# Single replacements in a minibinder against a pentapeptide repeat protein

The target is a pentapeptide repeat-containing protein from Bacillales, and the sequence used here may represent one domain of it.

Target sequence: MSIDNELFSDIVRYEHVTISGTTIKNSNVGSPIFWNCNLNQLVFDTCDLNNARFFADTMIDHCTFIRSDLRSVGTAKGEAVFTNCEFSSCDMRGMTLENATFIDCTFVKCRFNDRILQAANIVNCSFTGKLIDITFEGNGKPKLIANFENCILEGVRFVNCT

The starting design is a minibinder of 78 residues: MSEEFRRRVREAVRELVKKLSKLTLEEVLKSDEAELLIAMVEIKNFRLNGNPSGDFTYKTKRAVEEMIREEYAAYKAQ

Backbone model:
Amino acid sequence: MSIDNELFSDIVRYEHVTISGTTIKNSNVGSPIFWNCNLNQLVFDTCDLNNARFFADTMIDHCTFIRSDLRSVGTAKGEAVFTNCEFSSCDMRGMTLENATFIDCTFVKCRFNDRILQAANIVNCSFTGKLIDITFEGNGKPKLIANFENCILEGVRFVNCT
Amino acid sequence: MSEEFRRRVREAVRELVKKLSKLTLEEVLKSDEAELLIAMVEIKNFRLNGNPSGDFTYKTKRAVEEMIREEYAAYKAQ
Repeated sequence: MSIDNELFSDIVRYEHVTISGTTIKNSNVGSPIFWNCNLNQLVFDTCDLNNARFFADTMIDHCTFIRSDLRSVGTAKGEAVFTNCEFSSCDMRGMTLENATFIDCTFVKCRFNDRILQAANIVNCSFTGKLIDITFEGNGKPKLIANFENCILEGVRFVNCT
Repeated sequence: MSEEFRRRVREAVRELVKKLSKLTLEEVLKSDEAELLIAMVEIKNFRLNGNPSGDFTYKTKRAVEEMIREEYAAYKAQ
């Protein structure tokens, strides 16, 4: 019996694929696992993506997430990279972003009420809206370069940042 | 995790450990196979418990890692 048993048969895995140039609206996308994928120019508008996984060296480039549920989204071994992405009015609580990198991303009115962005590298990103009880952690790397505009910051911590 | 879900997860962990039995424990815990198993358990456990807070997912990861350690030790003791 393998780890692919019936217990996990409803979990969709994408490996080494490119998905680009489409808009997904009002959809329950589920909790897919992306492994070494290239996602570009996608729009997720009012979608449920909770627990989605961006594993290995998955690239997410020029993607937009609007009013979407991104709770408990995670990365892991390897370095998932989000470049030129926009997250607007998304629920991003409980994300696990070990060694993930966000470059030139914009976060507008997103919810970050738990250990969000723990160990992530944040480079040239913008944050707008209310930030409560968020820890930005440099992971021993001096890679928090962010712009905070029109923000309300409450209980925000910066650990090992330069 | 319910007792039945935990039992099925442990069965999957045993198969993982047997498959990777030539690796060290640290190598098993850092393996692609362990990472995928943990993610799949997190997804299922999250949904079975009504979409709890994000800290719940981290607790799930820790529980599966401990099962891996336990089953690795048991396998090596045979």

The site combines strands and loops. The target's N-terminal loop residues I3, L7, F8 and I11 and its strand residues I33, W35 and F55 offer nonpolar surface, accompanied by polar S31, N50, N51 and S72 and charged D10, R53, K77 and R115. Binder helix 3 makes most of the starting contacts, with support from helices 1 and 4.

All structures and outcomes here are computed, not measured, and real binding may differ. Each mutant is compared with the reference, meaning the best design up to that point.

## 1. Y58W

The Y58W replacement in binder helix 4 leaves the prediction about level with the starting design. Tyrosine rests against target R115, whereas the larger tryptophan finds no consistent partner. The binder also loses contact with target A76 and S72, while its L36 reaches target R13. The ring contact with R115 thus appears dispensable. The reference keeps Y58.

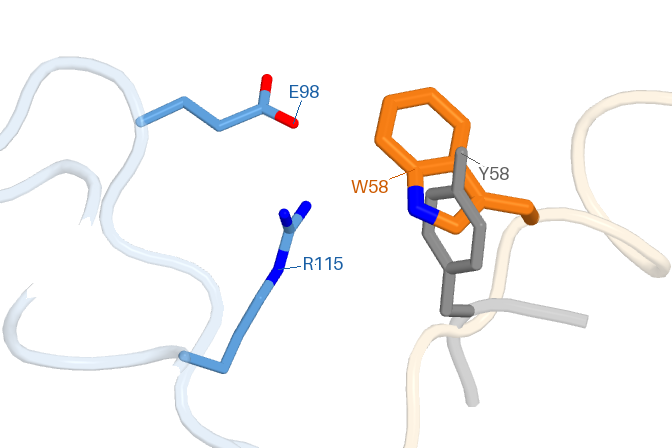
Binder Y58W near target E98 and R115, with the old side chain in gray, the new one in orange and target residues in blue. Only one of the repeated predictions is pictured each time, with dashes for its possible hydrogen bonds; the text goes by what most predictions agree on, which may be fewer bonds.

## 2. A39H

With A39H in helix 3, the binder is less likely to bind, by the model. The alanine methyl group sits against target R53 and F55, but the histidine mutant cannot be placed reliably on the target. A plausible inference is that an imidazole ring needs more room than these large neighbors allow. A39 is retained.

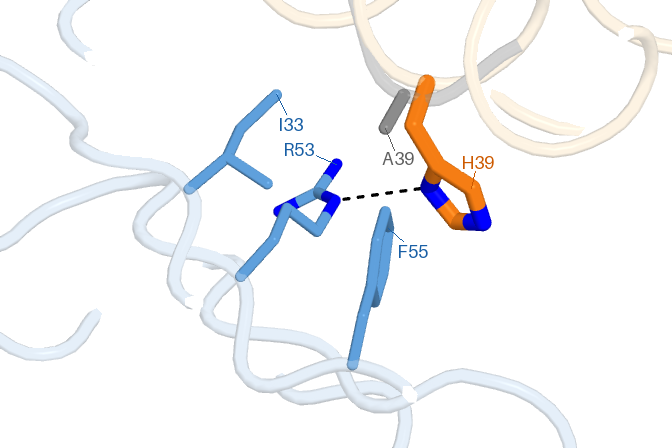
Binder A39H with target I33, R53 and F55.

## 3. F46Q

F46Q, further along helix 3, makes little difference to the modelled interaction. Phenylalanine lies against a polar patch of target N50, N51 and S72, and the glutamine amide instead forms a hydrogen bond to N51. Binder R47 gains a hydrogen bond to the backbone of target G30, while binder T57 and Y58 let go of target S72 and R115, respectively. These gains and losses may cancel, and the reference stands.

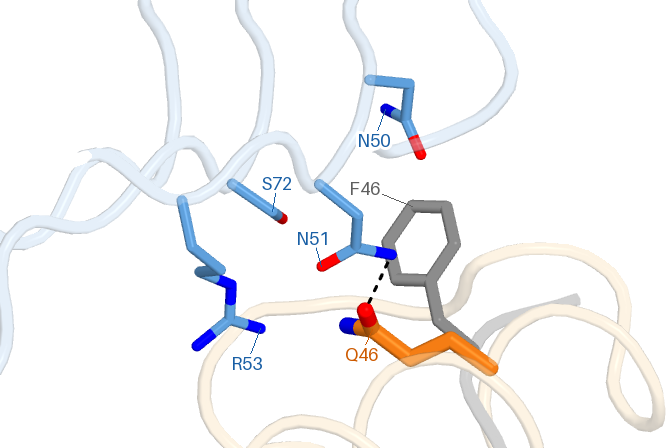
Binder F46Q beside target N50, N51, R53 and S72.

## 4. D32L

D32L, at the start of helix 3, is strongly disfavored by the calculation. Aspartate touches target W35 and forms a salt bridge with target K77. Leucine has a similar branched shape but no charge, and the mutant has no dependable bound arrangement from which to read contacts. The result suggests that a short, charged side chain suits this position, although the cause is uncertain. D32 stays.

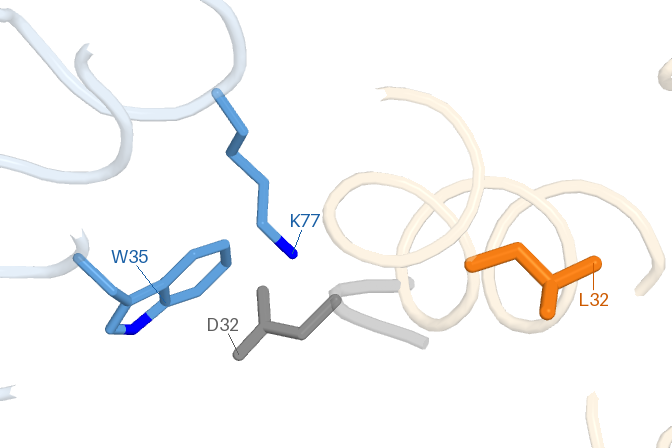
The binder's D32L mutant laid onto the reference pose, with target W35 and K77.

## 5. R47L

The R47L mutant, altered near the end of helix 3, comes out far behind in the prediction. Arginine donates a hydrogen bond to target S31, which a leucine side chain cannot do. The model does not settle on a placement for this mutant, so the penalty cannot be assigned to that bond. A nonpolar group may simply be ill suited to these polar surroundings. The replacement is dropped.

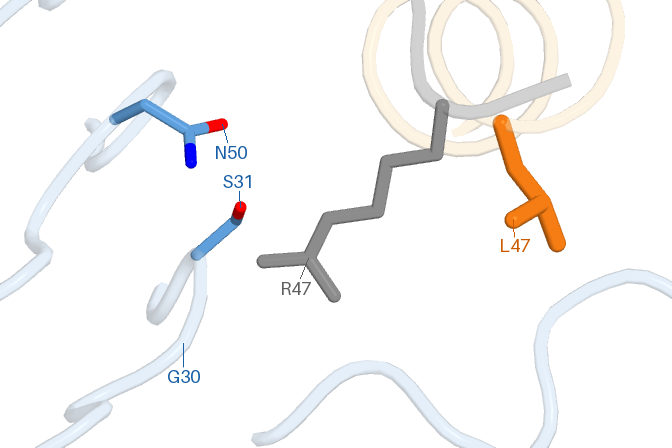
The binder's R47L mutant superimposed on the reference pose, with target G30, S31 and N50.

## 6. E15Y

In helix 1, E15Y is expected neither to help nor to hurt. Glutamate touches target S2, and the tyrosine ring extends this contact to target M1. Elsewhere, binder F46 and T57 lose target S72, and binder Y58 loses target R115. Chain ends are often mobile, so covering more of the target's N terminus may be worth little. E15 remains.

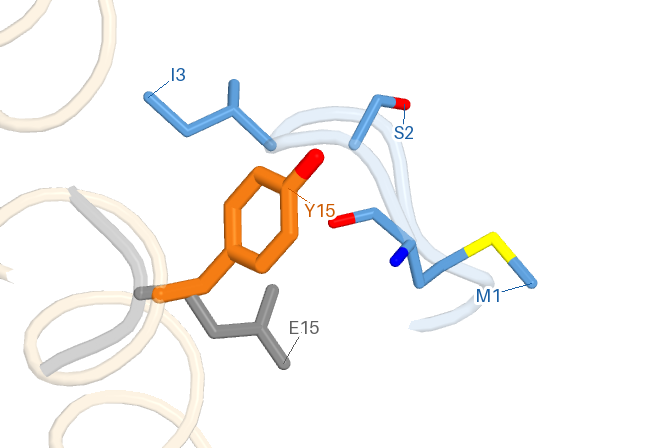
Binder E15Y alongside target M1, S2 and I3.

## 7. M40Y

The M40Y mutant, changed in the middle of helix 3, is about as likely to bind as the reference, by the model. Methionine nestles against target F8 and I11. Tyrosine preserves those contacts, reaches target I33 and hydrogen-bonds to target R13. The position evidently has room for a ring, but the contacts do not explain why the additions bring no advantage. M40Y is not carried forward.

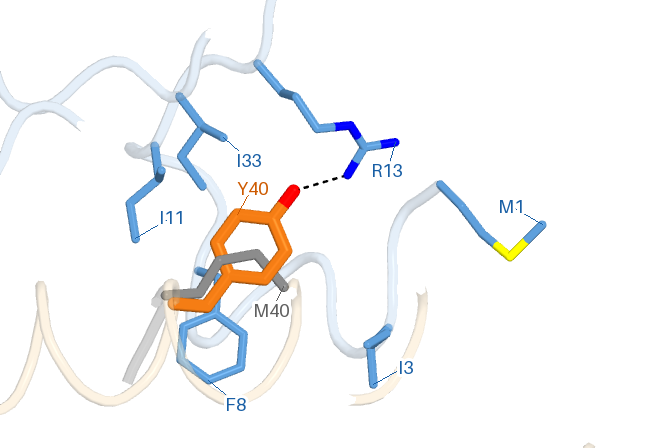
Binder M40Y among target M1, I3, F8, I11, R13 and I33.

## 8. R47S

R47S in helix 3 leaves the modelled interaction essentially unchanged. The short serine gives up arginine's hydrogen bond to target S31 and has no persistent contact of its own. A backbone hydrogen bond appears between binder E42 and target N51, while binder F46 and T57 part from target S72. The bond to S31 therefore seems optional, and the contrast with leucine points to polarity as the more relevant property. The reference keeps R47.

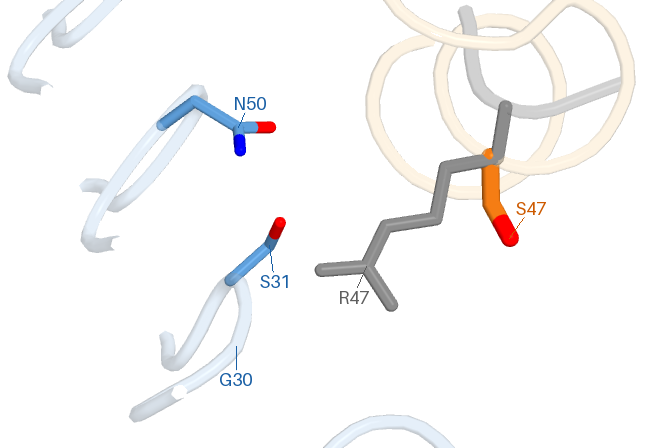
Binder R47S near target G30, S31 and N50.

## 9. S31T

The calculation is indifferent to S31T, in the binder loop preceding helix 3. Serine and threonine both only graze target K77, so the added methyl group probably has little to act on. Binder E35 and Y58 lose their respective contacts with target A76 and R115 at no evident cost. The reference is unchanged.

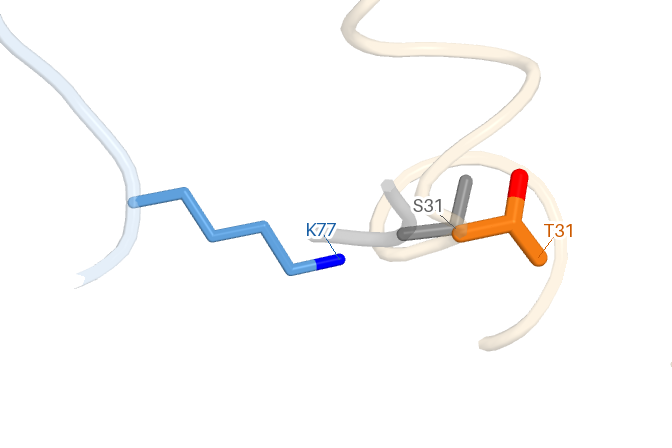
Binder S31T next to target K77.

## 10. G54A

With G54A in helix 4, the modelled interaction gets stronger. Glycine has only marginal contact with target G94 and D114, whereas alanine makes a backbone hydrogen bond with D114. Binder T57 and Y58 both settle against target T96, although T57 loses its hydrogen bond to target S72 and binder E35 leaves target F55.

A methyl group cannot supply the new hydrogen bond itself. Alanine restricts the backbone and favors a helix more than glycine does, so it may steady helix 4 against the target's loops. The G54A mutant becomes the reference.

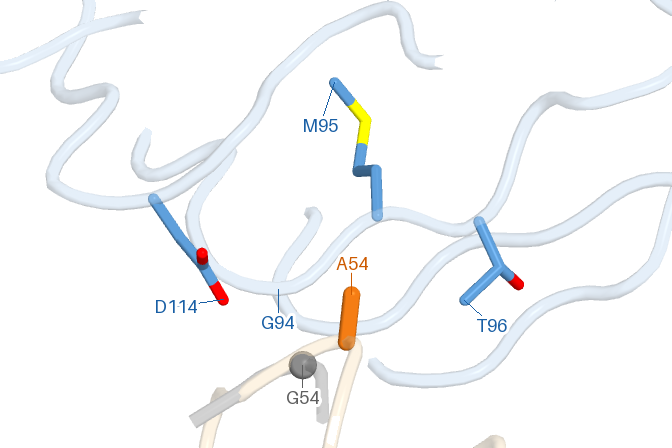
Binder G54A, with the previous binder laid onto the new pose, beside target G94, M95, T96 and D114.

## 11. E42W

E42W in helix 3 makes the binder much less likely to bind, by the model. Glutamate forms a salt bridge with target R53. Tryptophan lies against R53 and target S72 but offers no countercharge. Binder F46 also loses target S72, binder R47 its hydrogen bond to target S31, and binder P52 its contact with target R71. Both the missing charge pair and disturbance from the bulky ring probably contribute. E42 is kept.

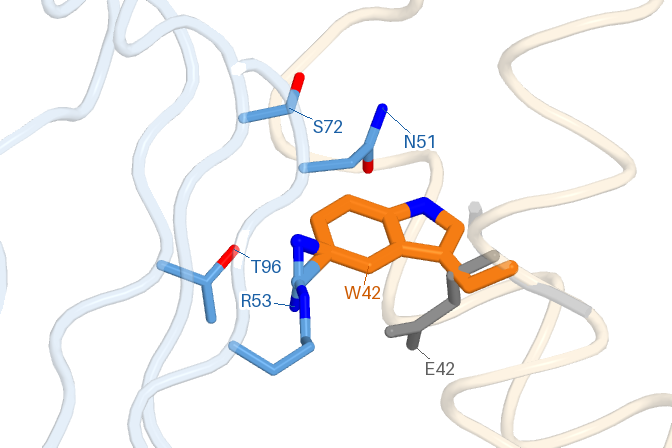
Binder E42W with target N51, R53, S72 and T96.

## 12. D32E

The D32E replacement in helix 3 is expected to hurt. Glutamate maintains the contact with target W35, but the salt bridge to target K77 disappears even though the charge is conserved. Binder Y58 also comes away from target T96. The extra methylene may misplace the carboxylate, which, together with D32L, suggests that length matters here as well as charge. The reference retains D32.

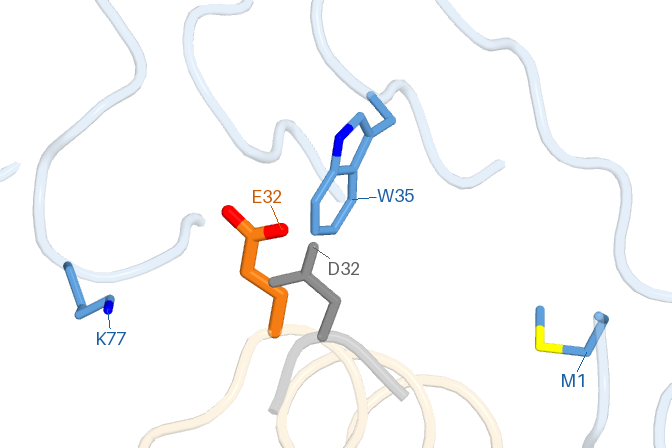
Binder D32E near target M1, W35 and K77.

## 13. P52Y

P52Y, in the loop between helices 3 and 4, comes out ahead in the prediction. Proline contacts target R71 and R93 and shares a main-chain hydrogen bond with target G94. Tyrosine keeps both arginine contacts and exchanges that bond for a backbone hydrogen bond with target S72 and a hydrogen bond to R93. Binder E35 regains target F55, while binder F46 loses S72.

An aromatic ring with a polar tip is well suited to arginine neighbors, and removing proline may also let the loop adjust. P52Y joins G54A in the reference.

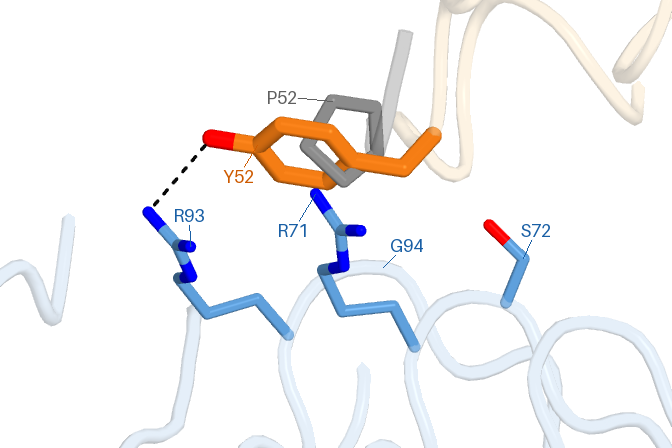
Binder P52Y among target R71, S72, R93 and G94.

## 14. F46N

The calculation favors F46N in helix 3. Phenylalanine leans on target N50 and N51, whereas the smaller asparagine hydrogen-bonds to N51. Binder Y52 now touches N51 too and releases target R93, hydrogen bond included. Binder I43 reaches target R53, and binder L36 trades target W35 for R13.

A compact amide may match this polar patch while leaving room for Y52. Glutamine also bonded to N51, without benefit, but in a binder lacking G54A and P52Y, so side-chain length and context cannot be separated. F46N is added to the reference.

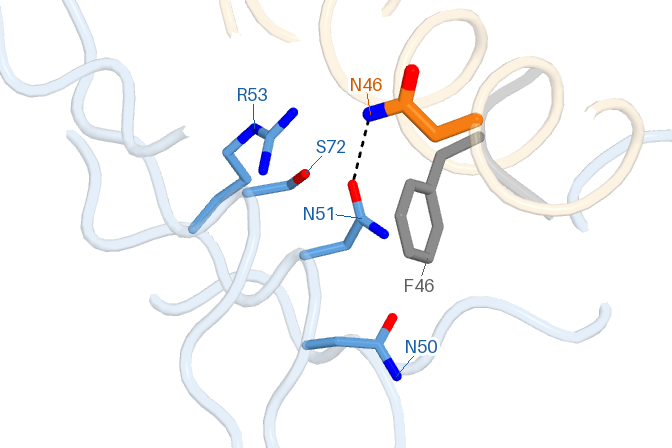
Binder F46N beside target N50, N51, R53 and S72.

## 15. V41W

V41W in helix 3 comes out about even in the prediction. Valine sits against target F8, which tryptophan only brushes despite its size, and binder L36 loses contact with target M1. The position probably lies at the rim of the interface, where bulk is tolerated but adds little. V41 stays.

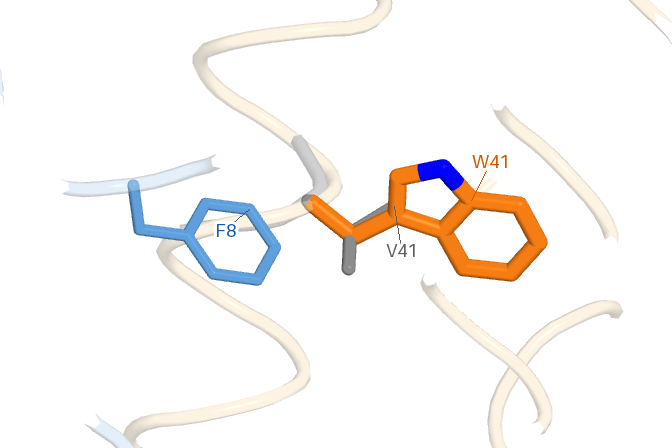
Binder V41W with target F8.

## 16. M40R

Predicted binding holds roughly steady with M40R in helix 3. Methionine contacts target I3, F8 and I11. Arginine keeps F8 and I11, presumably through its aliphatic stem, but brings its positive charge close to target R13. Binder L36 gains target W35 and F55 and loses target M1, a shift that may offset any repulsion. The replacement is not adopted.

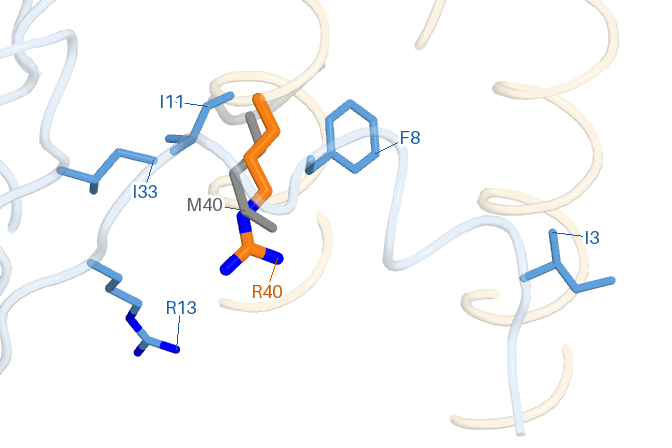
Binder M40R among target I3, F8, I11, R13 and I33.

## The final design and what the predictions favor

The best design carries G54A, P52Y and F46N. It comes out far ahead of the starting design in the prediction, and its interface is modelled with confidence.

Final sequence: MSEEFRRRVREAVRELVKKLSKLTLEEVLKSDEAELLIAMVEIKNNRLNGNYSADFTYKTKRAVEEMIREEYAAYKAQ

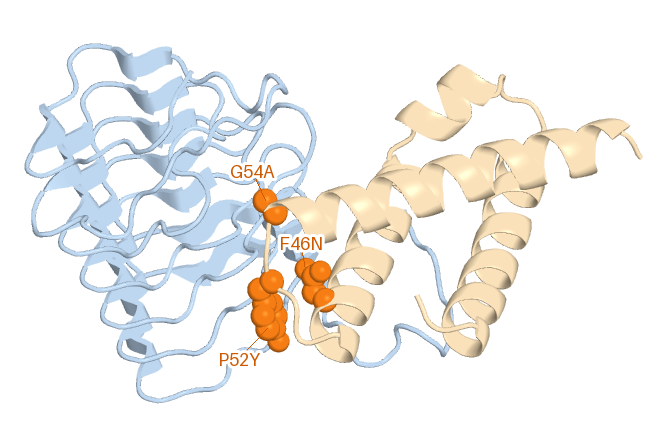
The whole final complex, with the target in pale blue, the binder in pale orange and the side chains introduced by F46N, P52Y and G54A as orange spheres.

The predictions favor a binder whose helix 3 covers the target's nonpolar surface. Binder L36, L37, M40 and I43 together meet target I3, F8, I11 and I33, and a small alanine at binder position 39 fits against target F55. Salt bridges accompany this core, joining binder E42 to target R53, binder K44 and R47 to target D10, and binder D55 to target R115. Aspartate is preferred at binder position 32, although in the final complex it touches target M1 and W35 without bridging to K77, so that bridge may not be the whole reason.

Toward the target's polar loops, the calculation favors a short amide at binder position 46, tyrosine at 52 and alanine over glycine at 54. Binder position 47 accepts either polar residue examined, arginine or serine, and the replacements at 15, 31, 40, 41 and 58 are tolerated without gain. The binder changes to avoid, by the model, are a ring in place of the small side chain at 39, a longer or nonpolar residue at 32, a bulky aromatic in place of the acid at 42, and a hydrophobic residue such as leucine at 47.